Client: The target is Ribonuclease HI: MTYLIANTDAACRGNPGESAIGILIRTSTGQVVKTVSRAIGRMTNNQAEYHAIISALEEASKLGAEELTLIADSELAVKQLTGRYRVKNPGLEPLYAKVKILESKFKKVTYRHVPRERNSDADGLANKAFKS

The starting antibody Fv, with heavy (HC) and light (LC) chains each numbered sequentially, is: VH: EVQLVESGGGLVQPGGSLRLSCAASGFTLSSYYMSWVRQAPGKGLEWVSLIGLGGSTYYADSVKGRFIISRDNSKNTLYLQMNSLRAEDTAVYYCARNGVFDPLIVWGQGTTVTVSS VL: DIQLTQSPSFLSASVGDRVTITCRASQGDDFFAAWYQQKPGKAPKLLIYGADRLHSGVPSRFSGSGSGTEFKLTISSLQPEDFATYYCQQDYSYSSRTFGQGTRLEIK

Modelled complex:
């Protein structure tokens, strides 16, 4: 797989609270190649969003992607990962560092923000993990 | 071979109803976002409606409350139920398969709807 | 709502010319920009998605670029089959999906 696109979202029952992630990975033609729906334990909303991004990078790397576009409805995470916001929170710094290490496995990683309505499938995958 | 074939167009009076069908072959319709796009005679393209993977539906303001997009996965067919039709709904209607980021990658050949007295 | 304005609306050019069509959106991200070609009586065909990514099977003389809310389609050396109407699309939100008004490209 040369180019993949991942939608990521997290769901939390409280902030902090029990959290889950949802990931949808597709080719440019819209073919679904991977989904992830997984509970990840208790953490803050922002920590859960970073874990979704980390898992998407790991899964895309396993699929052999050279280039990845990562789509999230977390404006904060996208702005931090694109260098528009500084990461000062001690709870997020290790996760941010891990994302930057994982980026090195790709020729290019691009982060994009979308409105929540365009991320509803990833949200559905995250919430599905609470029901199992 | 991936194909989309629209049908169900025709002449209808203002206030009437019509249901368009879009038969998909070569792929599983429910695995993709699908759209309806229309083009009035001599005019540009106008997006009409979209249905997502989980069944969420979206509409242009000009048709909201009057048109209903749906699909029947057992028939691999997309539908557009058009109610309370108006003269300005006169157009060629295309169904299209969305790619990621919603570019319209696969298009049907269109079916013509004429709303006239 | 996102408003899309293409310029020019009409362009007359010769085979071999380099042409550029510009699309300006009121808001949104150039990453969601796409370009389509349509010939009379035919369905549109996708050319460019993600502002600058060439759809499979599209000739390499087509290219796209974008910067925030402005994005461009360039044809580096016009061929006879390129005379058509071109539409941009920017659909940052499903509820705000629009096409540009179109650019008709005709032979000089």
């Amino acid at each position: 797989m040369t180019y993949l696109i991942a939608n990521t979202d997290a769901a939390c029952r409280g902030n902090p609270g029990e959290s889950a992630i949802g990931i949808l990975i597709r080719t440019s033609t819209g073919q679904v190649v991977k989904t992830v729906s997984r509970a990840i334990g208790r953490m803050t909303n922002n920590q859960a969003e970073y874990h979704a991004i980390i898992s998407a990078l790991e899964e895309a790397s396993k699929l052999g992607a050279e280039e990845l576009t990562l789509i999230a409805d977390s404006e904060l995470a996208v702005k931090q990962l694109t260098g528009r916001y500084r990461v000062k929170n001690p709870g997020l710094e290790p996760l941010y560092a891990k994302v930057k290490i994982l980026e090195s496995k790709f020729k290019k990683v691009t982060y994009r923000h979308v409105p929540r309505e365009r991320n509803s499938d990833a949200d559905g995958l995250a919430n599905k993990a609470f029901k199992s | 071979e991936v194909q989309l074939v629209e049908s169900g167009g025709g002449l209808v009076q203002p206030g009437g109803s019509l249901r368009l069908s879009c038969a998909a072959s070569g792929f599983t319709l429910s695995s993709y976002y699908m759209s309806w796009v229309r083009q009035a005679p001599g005019k540009g393209l106008e997006w009409v409606s979209l249905i997502g993977l989980g069944g969420s539906t979206y509409y242009a303001d000009s048709v909201k409350g009057r048109f209903i997009i749906s699909r029947d996965n057992s028939k691999n067919t997309l539908y557009l139920q058009m109610n309370s039709l108006r003269a300005e709904d006169t157009a060629v209607y295309y169904c299209a398969r969305n790619g990621v980021f919603d570019p319209l990658i696969v298009w049907g050949q269109g079916t013509t709807v004429t709303v006239s007295s | 709502d996102i408003q899309l304005t293409q310029s020019p609306s009409f362009l007359s050019a010769s085979v071999g010319d380099r042409v550029t069509i510009t699309c300006r959106a009121s808001q949104g991200d150039d990453f969601f920009a796409a370009w389509y070609q349509q010939k009379p009586g035919k369905a549109p065909k996708l050319l460019i998605y993600g502002a600058d990514r060439l759809h499979s099977g599209v000739p390499s003389r087509f290219s796209g670029s974008g910067s925030g809310t402005e994005f461009k389609l360039t044809i580096s050396s016009l061929q006879p089959e390129d005379f058509a109407t071109y539409y941009c699309q920017q659909d940052y939100s499903y509820s705000s999906r629009t096409f540009g008004q179109g650019t008709r490209l005709e032979i000089k």

Consultant: All structures and binding effects here are computational predictions, not experimental measurements.

Client: Does LC R53→Q bind more tightly or more loosely than the starting design?

Consultant: Far more loosely, by prediction, so the starting design remains the running best. LC R53 lies against the target's Y3, hydrogen-bonds to it and forms a salt bridge with E67, though it also sits near the positive K108. With glutamine, no reliable bound arrangement emerges. Losing arginine's charge and reach is a plausible cause.

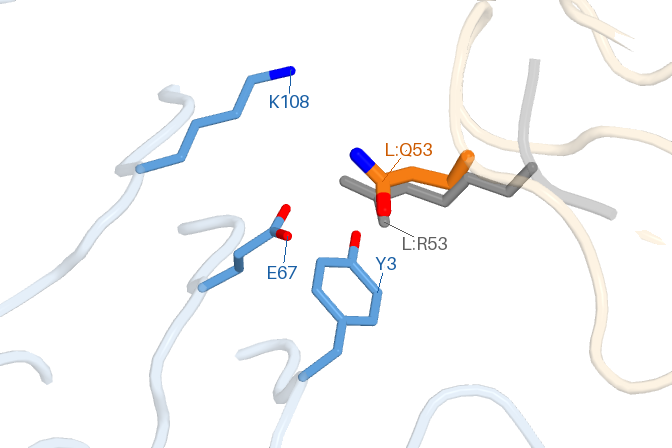
LC R53→Q beside target Y3, E67 and K108, with the old side chain gray, the new one orange and target residues blue. These views use one predicted model apiece and draw its polar contacts as dashes; the discussion ignores those that don't recur across predictions.

Client: Should I expect HC S56→K with HC V100→A to change binding?

Consultant: Yes, for the better in the prediction, and both carry forward. Alanine keeps valine's packing on target I5 and R26 and its backbone bond with S28, while adding packing on S28 and a backbone hydrogen bond to R26. A smaller side chain may let the loop settle closer. HC 56 only grazes target S120 either way, but neither mutation is isolated.

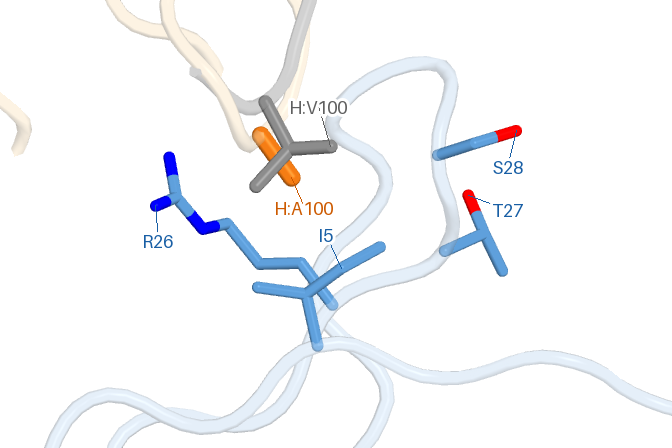
HC V100→A with target I5, R26, T27 and S28.

Client: LC D91→S: keep or toss?

Consultant: Keep; predicted binding improves. Serine gives up aspartate's salt bridge with target R112 but retains the backbone hydrogen bond to R118. LC D29 now pairs with R112, and LC F31 packs against T69 and R112, although LC F32 loses R112. The arginine seems better served by these new partners.

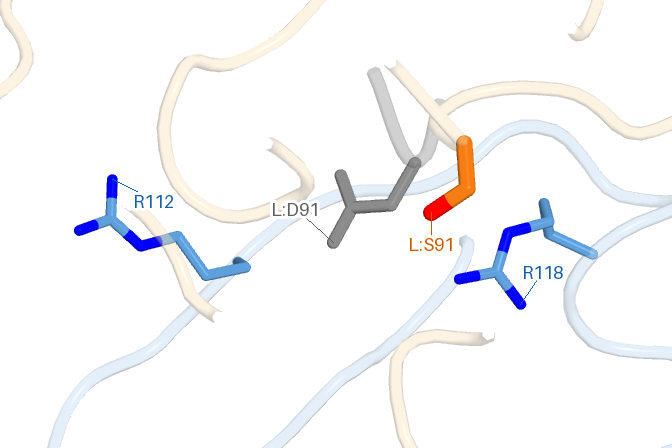
LC D91→S with target R112 and R118.

Client: Do HC Y33→F, LC S91→V and LC Y94→I together tighten or loosen binding?

Consultant: They loosen it greatly in the model, which yields no dependable complex. In the running best, HC Y33 hydrogen-bonds to target D121, LC S91's backbone bonds to R118, and LC Y94 packs on E117 and R118 while bonding to the latter. Removing three hydroxyls may suit this charged helix poorly, though no single mutation can be blamed.

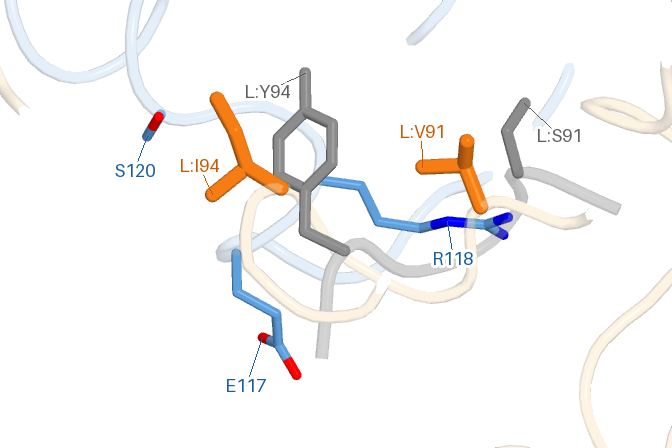
LC Y94→I and LC S91→V with target E117, R118 and S120.

Client: Does LC F31→D leave binding intact?

Consultant: No, it is predicted to weaken it. Phenylalanine covers target T69 and R112. Aspartate still touches R112 and bonds to it through the backbone, but leaves T69, and LC D29's salt bridge with R112 disappears. An aromatic surface apparently serves better here than another negative charge.

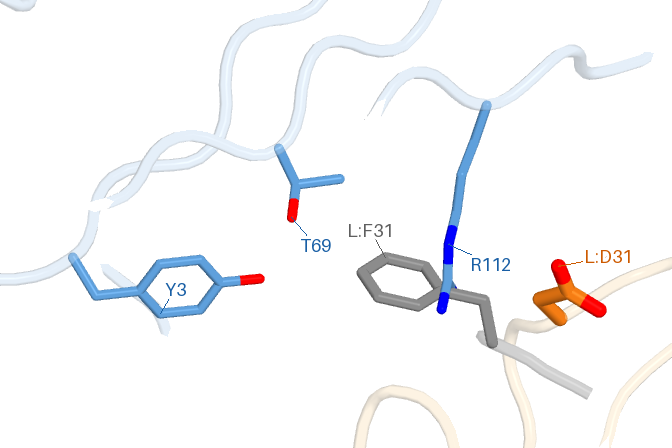
LC F31→D with target Y3, T69 and R112.

Client: Keep or toss HC K56→S, HC A100→V and HC P103→G?

Consultant: Toss; computed binding worsens. The restored valine loses alanine's packing on target R26, and the restored serine loses a marginal touch on S120. HC 103 has no lasting target contact as either residue, though glycine could make the loop floppier. This fits a preference for alanine at HC 100 without proving it.

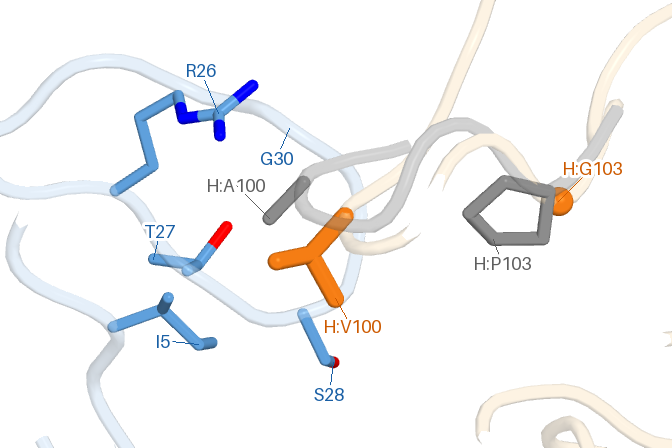
HC A100→V and HC P103→G with target I5, R26, T27, S28 and G30.

Client: With HC K56→T, HC Y58→L and HC N98→Q, is binding tighter or looser than the running best?

Consultant: Looser, according to the prediction. HC Y58 hydrogen-bonds to target S120 and the backbone of E117; leucine cannot, and falls out of contact. LC S93 and LC Y94 also lose bonds to E117 and R118, respectively. The other two positions only brush the target before and after, making the missing tyrosine the likeliest suspect.

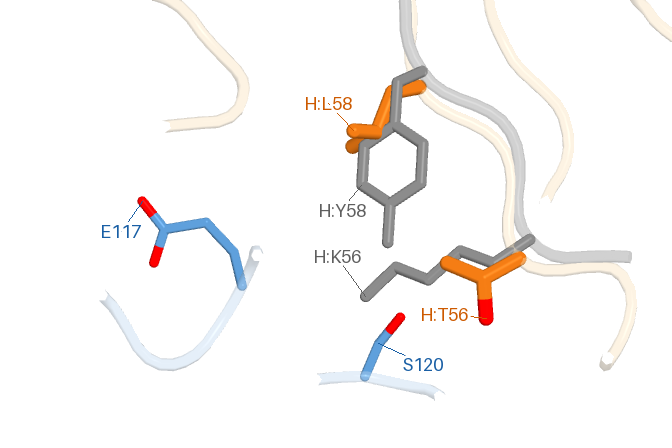
HC Y58→L and HC K56→T with target E117 and S120.

Client: Should I expect a change from HC G52→L, HC G54→L and HC I105→N?

Consultant: Yes, a predicted improvement, and all three join the running best. HC L52 packs on target D121, where glycine made no lasting contact. HC L54 keeps its backbone bond to D121 and now covers D121, G124 and L125. HC N105 trades packing on T29 for a hydrogen bond to its backbone. The leucines plausibly fill vacant space along the helix, but the three share the credit.

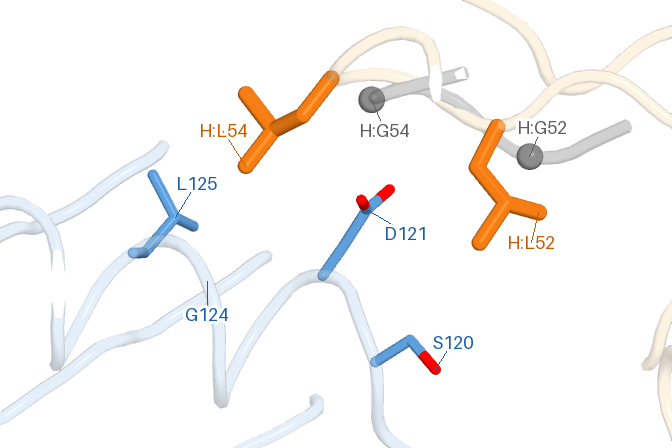
HC G54→L and HC G52→L with target S120, D121, G124 and L125.

Client: Is HC S31→N one to keep or toss?

Consultant: Either; predicted binding is about the same, so the running best keeps serine. Both residues make a backbone-to-backbone hydrogen bond with target V32, which needs no particular side chain.

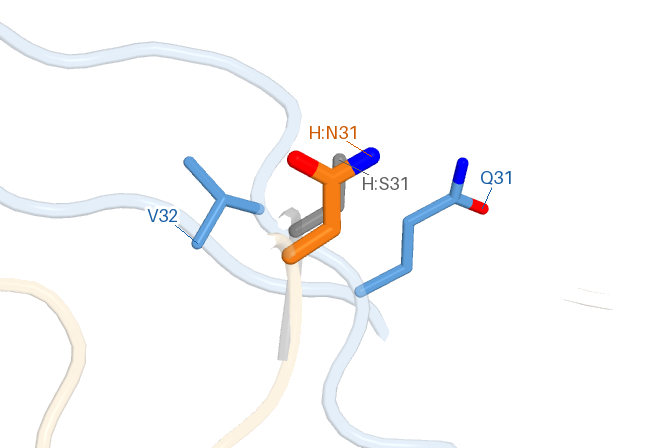
HC S31→N with target Q31 and V32.

Client: Do HC N105→T, LC F32→Q and LC Y94→K make binding tighter or looser?

Consultant: Much looser, in the model. HC T105 loses the bond to target T29's backbone. LC Q32 touches R112 in place of phenylalanine's packing on V114 and R118. LC K94 hardly reaches E117 or R118, both of which tyrosine packed against and bonded to. Losing two rings around R118 probably hurts, though the effects cannot be separated.

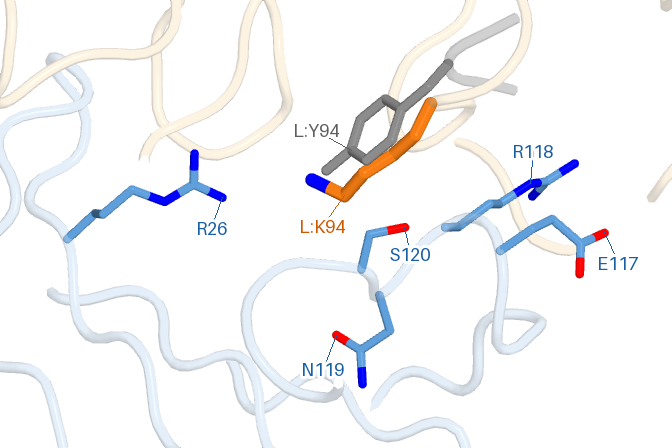
LC Y94→K with target R26, E117, R118, N119 and S120.

Client: Would binding stay intact with HC Y32→V, HC L53→R and LC R53→K?

Consultant: No, it is expected to worsen. HC V32 holds target G30 and Q31 but loses T29. HC R53 gains a salt bridge with D121, yet HC Y33, L52 and L54 each lose a contact with that residue. LC K53 scarcely meets Y3 and no longer pairs with E67, suggesting that positive charge alone cannot replace arginine there.

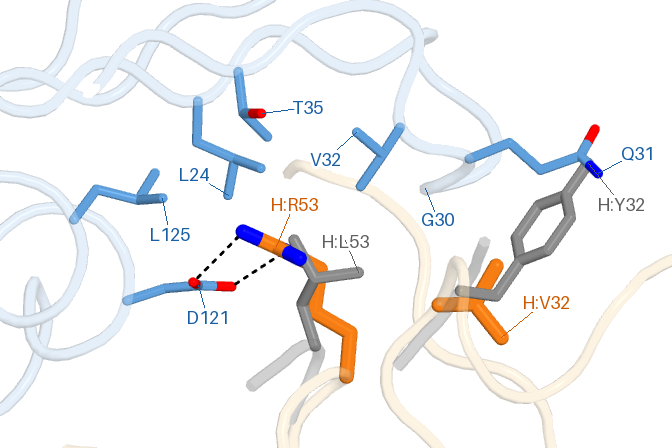
HC L53→R and HC Y32→V with target L24, G30, Q31, V32, T35, D121 and L125.

Client: HC S31→Q, LC D29→T and LC F31→Y: keep or toss?

Consultant: Either; computed binding hardly moves, and the running best stands. HC Q31 preserves the backbone bond with target V32. LC T29 loses the salt bridge with R112, but LC D30 takes it over, which may compensate. LC Y31 still packs on R112, though no longer on T69.

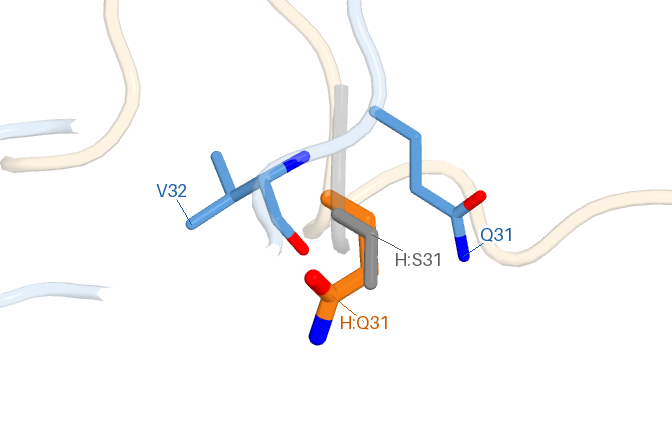
HC S31→Q with target Q31 and V32.

Client: Does HC S31→N with LC H55→Q bind more tightly or more loosely?

Consultant: Neither; it is predicted to bind about as well, and is not carried forward. The backbone bond from HC 31 to target V32 persists, and LC 55 has no sustained target contact as histidine or glutamine.

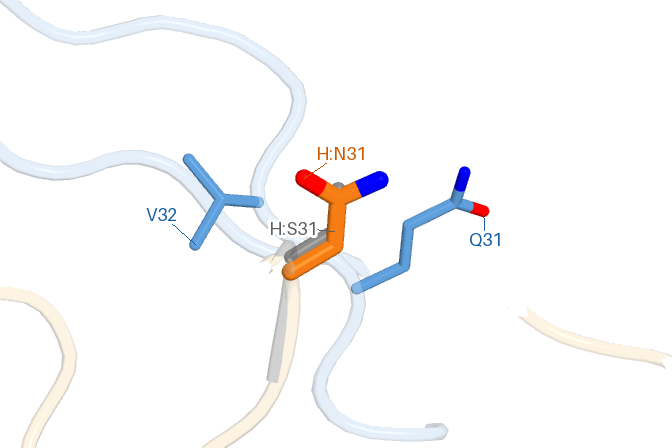
HC S31→N with target Q31 and V32.

Client: Should I expect HC Y32→D to alter binding?

Consultant: Yes, the prediction is far worse. Tyrosine rests across the target's T29, G30 and Q31 loop, which aspartate only skims, and HC L54 also loses target L125. This uncharged stretch seems to need a broad side chain, and offers a carboxylate no opposite charge.

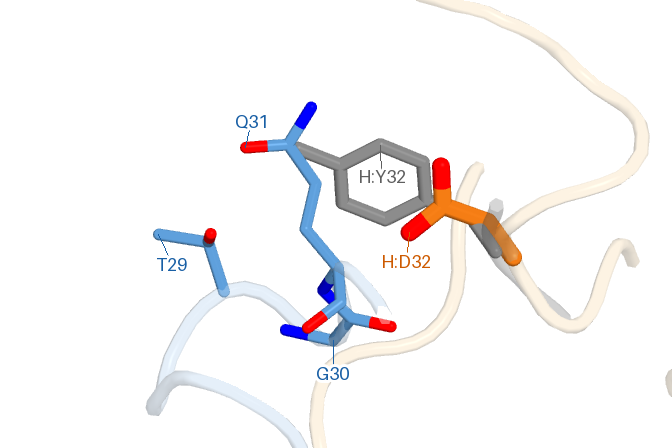
HC Y32→D with target T29, G30 and Q31.

Client: Keep or toss HC D102→W with LC S95→R?

Consultant: Toss; modelled binding worsens sharply. Tryptophan packs on target R118 but forfeits aspartate's salt bridge with it. LC S95 bonds to E117 through both backbone and side chain, whereas arginine loses contact despite its complementary charge. Either mutation could be responsible, since both dismantle polar contacts on this helix.

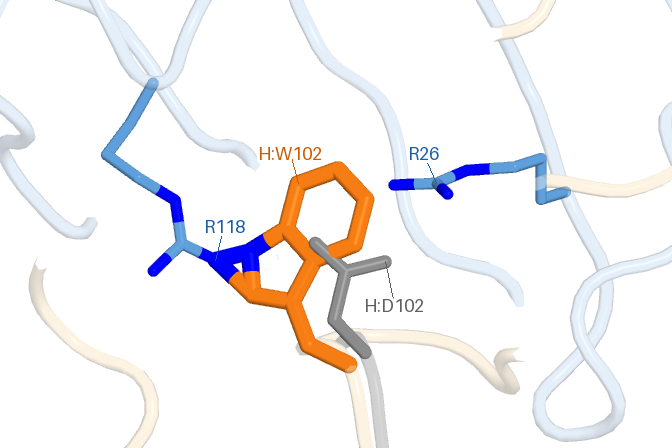
HC D102→W with target R26 and R118.

Client: Is binding tighter or looser with HC G99→L, HC F101→W and LC R53→S?

Consultant: Far looser, by prediction. HC L99 packs on target T29, which glycine only brushed. HC W101 adds T69 and I71 to Y3 and I5, but loses a backbone bond to R118. HC N105's bond to T29 also goes, so the extra bulk may displace the loop. LC S53 abandons Y3 and E67, and since replacing that arginine alone was very costly, the larger residues need not be to blame.

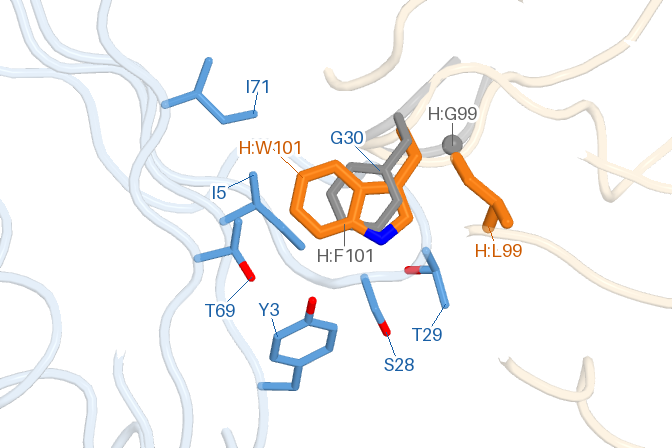
HC F101→W and HC G99→L with target Y3, I5, S28, T29, G30, T69 and I71.

Client: Do HC S31→N and LC R97→L leave binding intact or change it?

Consultant: They change it for the better in the prediction, and both are kept. HC N31 makes the same backbone bond with target V32. LC R97 sits near the like-charged R118, while leucine makes no lasting target contact. Because HC S31→N alone was neutral, relief of that repulsion is the likely explanation, even though a few hydrogen bonds elsewhere are lost.

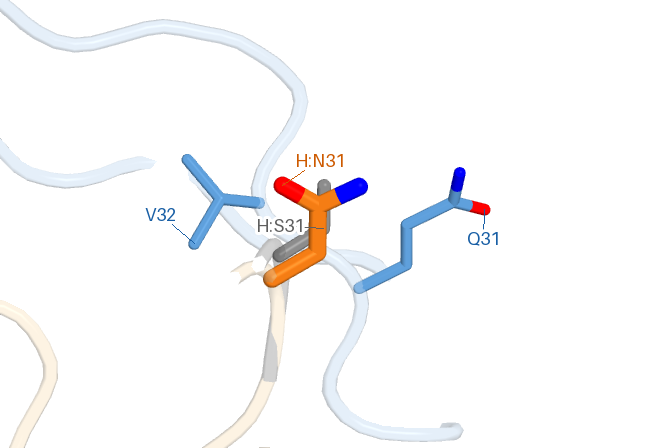
HC S31→N with target Q31 and V32.

Client: Which design is best overall?

Consultant: That last one, with a confidently modelled interface and far better predicted binding than the start. It carries HC S31→N, G52→L, G54→L, S56→K, V100→A and I105→N, plus LC D91→S and R97→L: VH: EVQLVESGGGLVQPGGSLRLSCAASGFTLSNYYMSWVRQAPGKGLEWVSLILLLGKTYYADSVKGRFIISRDNSKNTLYLQMNSLRAEDTAVYYCARNGAFDPLNVWGQGTTVTVSS VL: DIQLTQSPSFLSASVGDRVTITCRASQGDDFFAAWYQQKPGKAPKLLIYGADRLHSGVPSRFSGSGSGTEFKLTISSLQPEDFATYYCQQSYSYSSLTFGQGTRLEIK

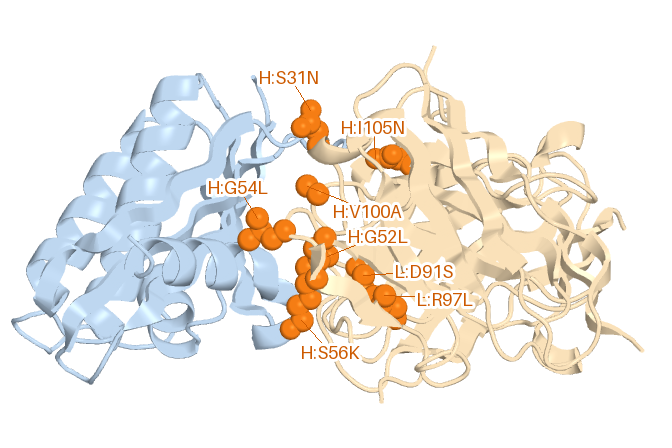
The whole final complex, with the target pale blue, the binder pale orange and side chains that differ from the start as orange spheres.

Client: What does this target want from a binder?

Consultant: Around the target's E117, R118 and D121, the predictions favor tyrosines at HC 33, HC 58 and LC 94, phenylalanine at LC 32, aspartate at HC 102, serine at LC 91 and no positive charge at LC 97. Leucines at HC 52 and 54 suit the helix from D121 to L125.

Along target R26 to Q31, they favor a small HC 100, a hydrogen-bonding asparagine at HC 105 and a broad ring at HC 32. On the strands, HC F101 packs on target I5, R112 suits an aromatic LC 31 with an aspartate nearby, and Y3 and E67 call for arginine at LC 53. HC 31 tolerates serine, asparagine or glutamine.

Preferences drawn from grouped mutations are less certain. The clearest things to avoid are giving up LC R53 and swapping the rings at HC 32 or LC 31 for aspartate.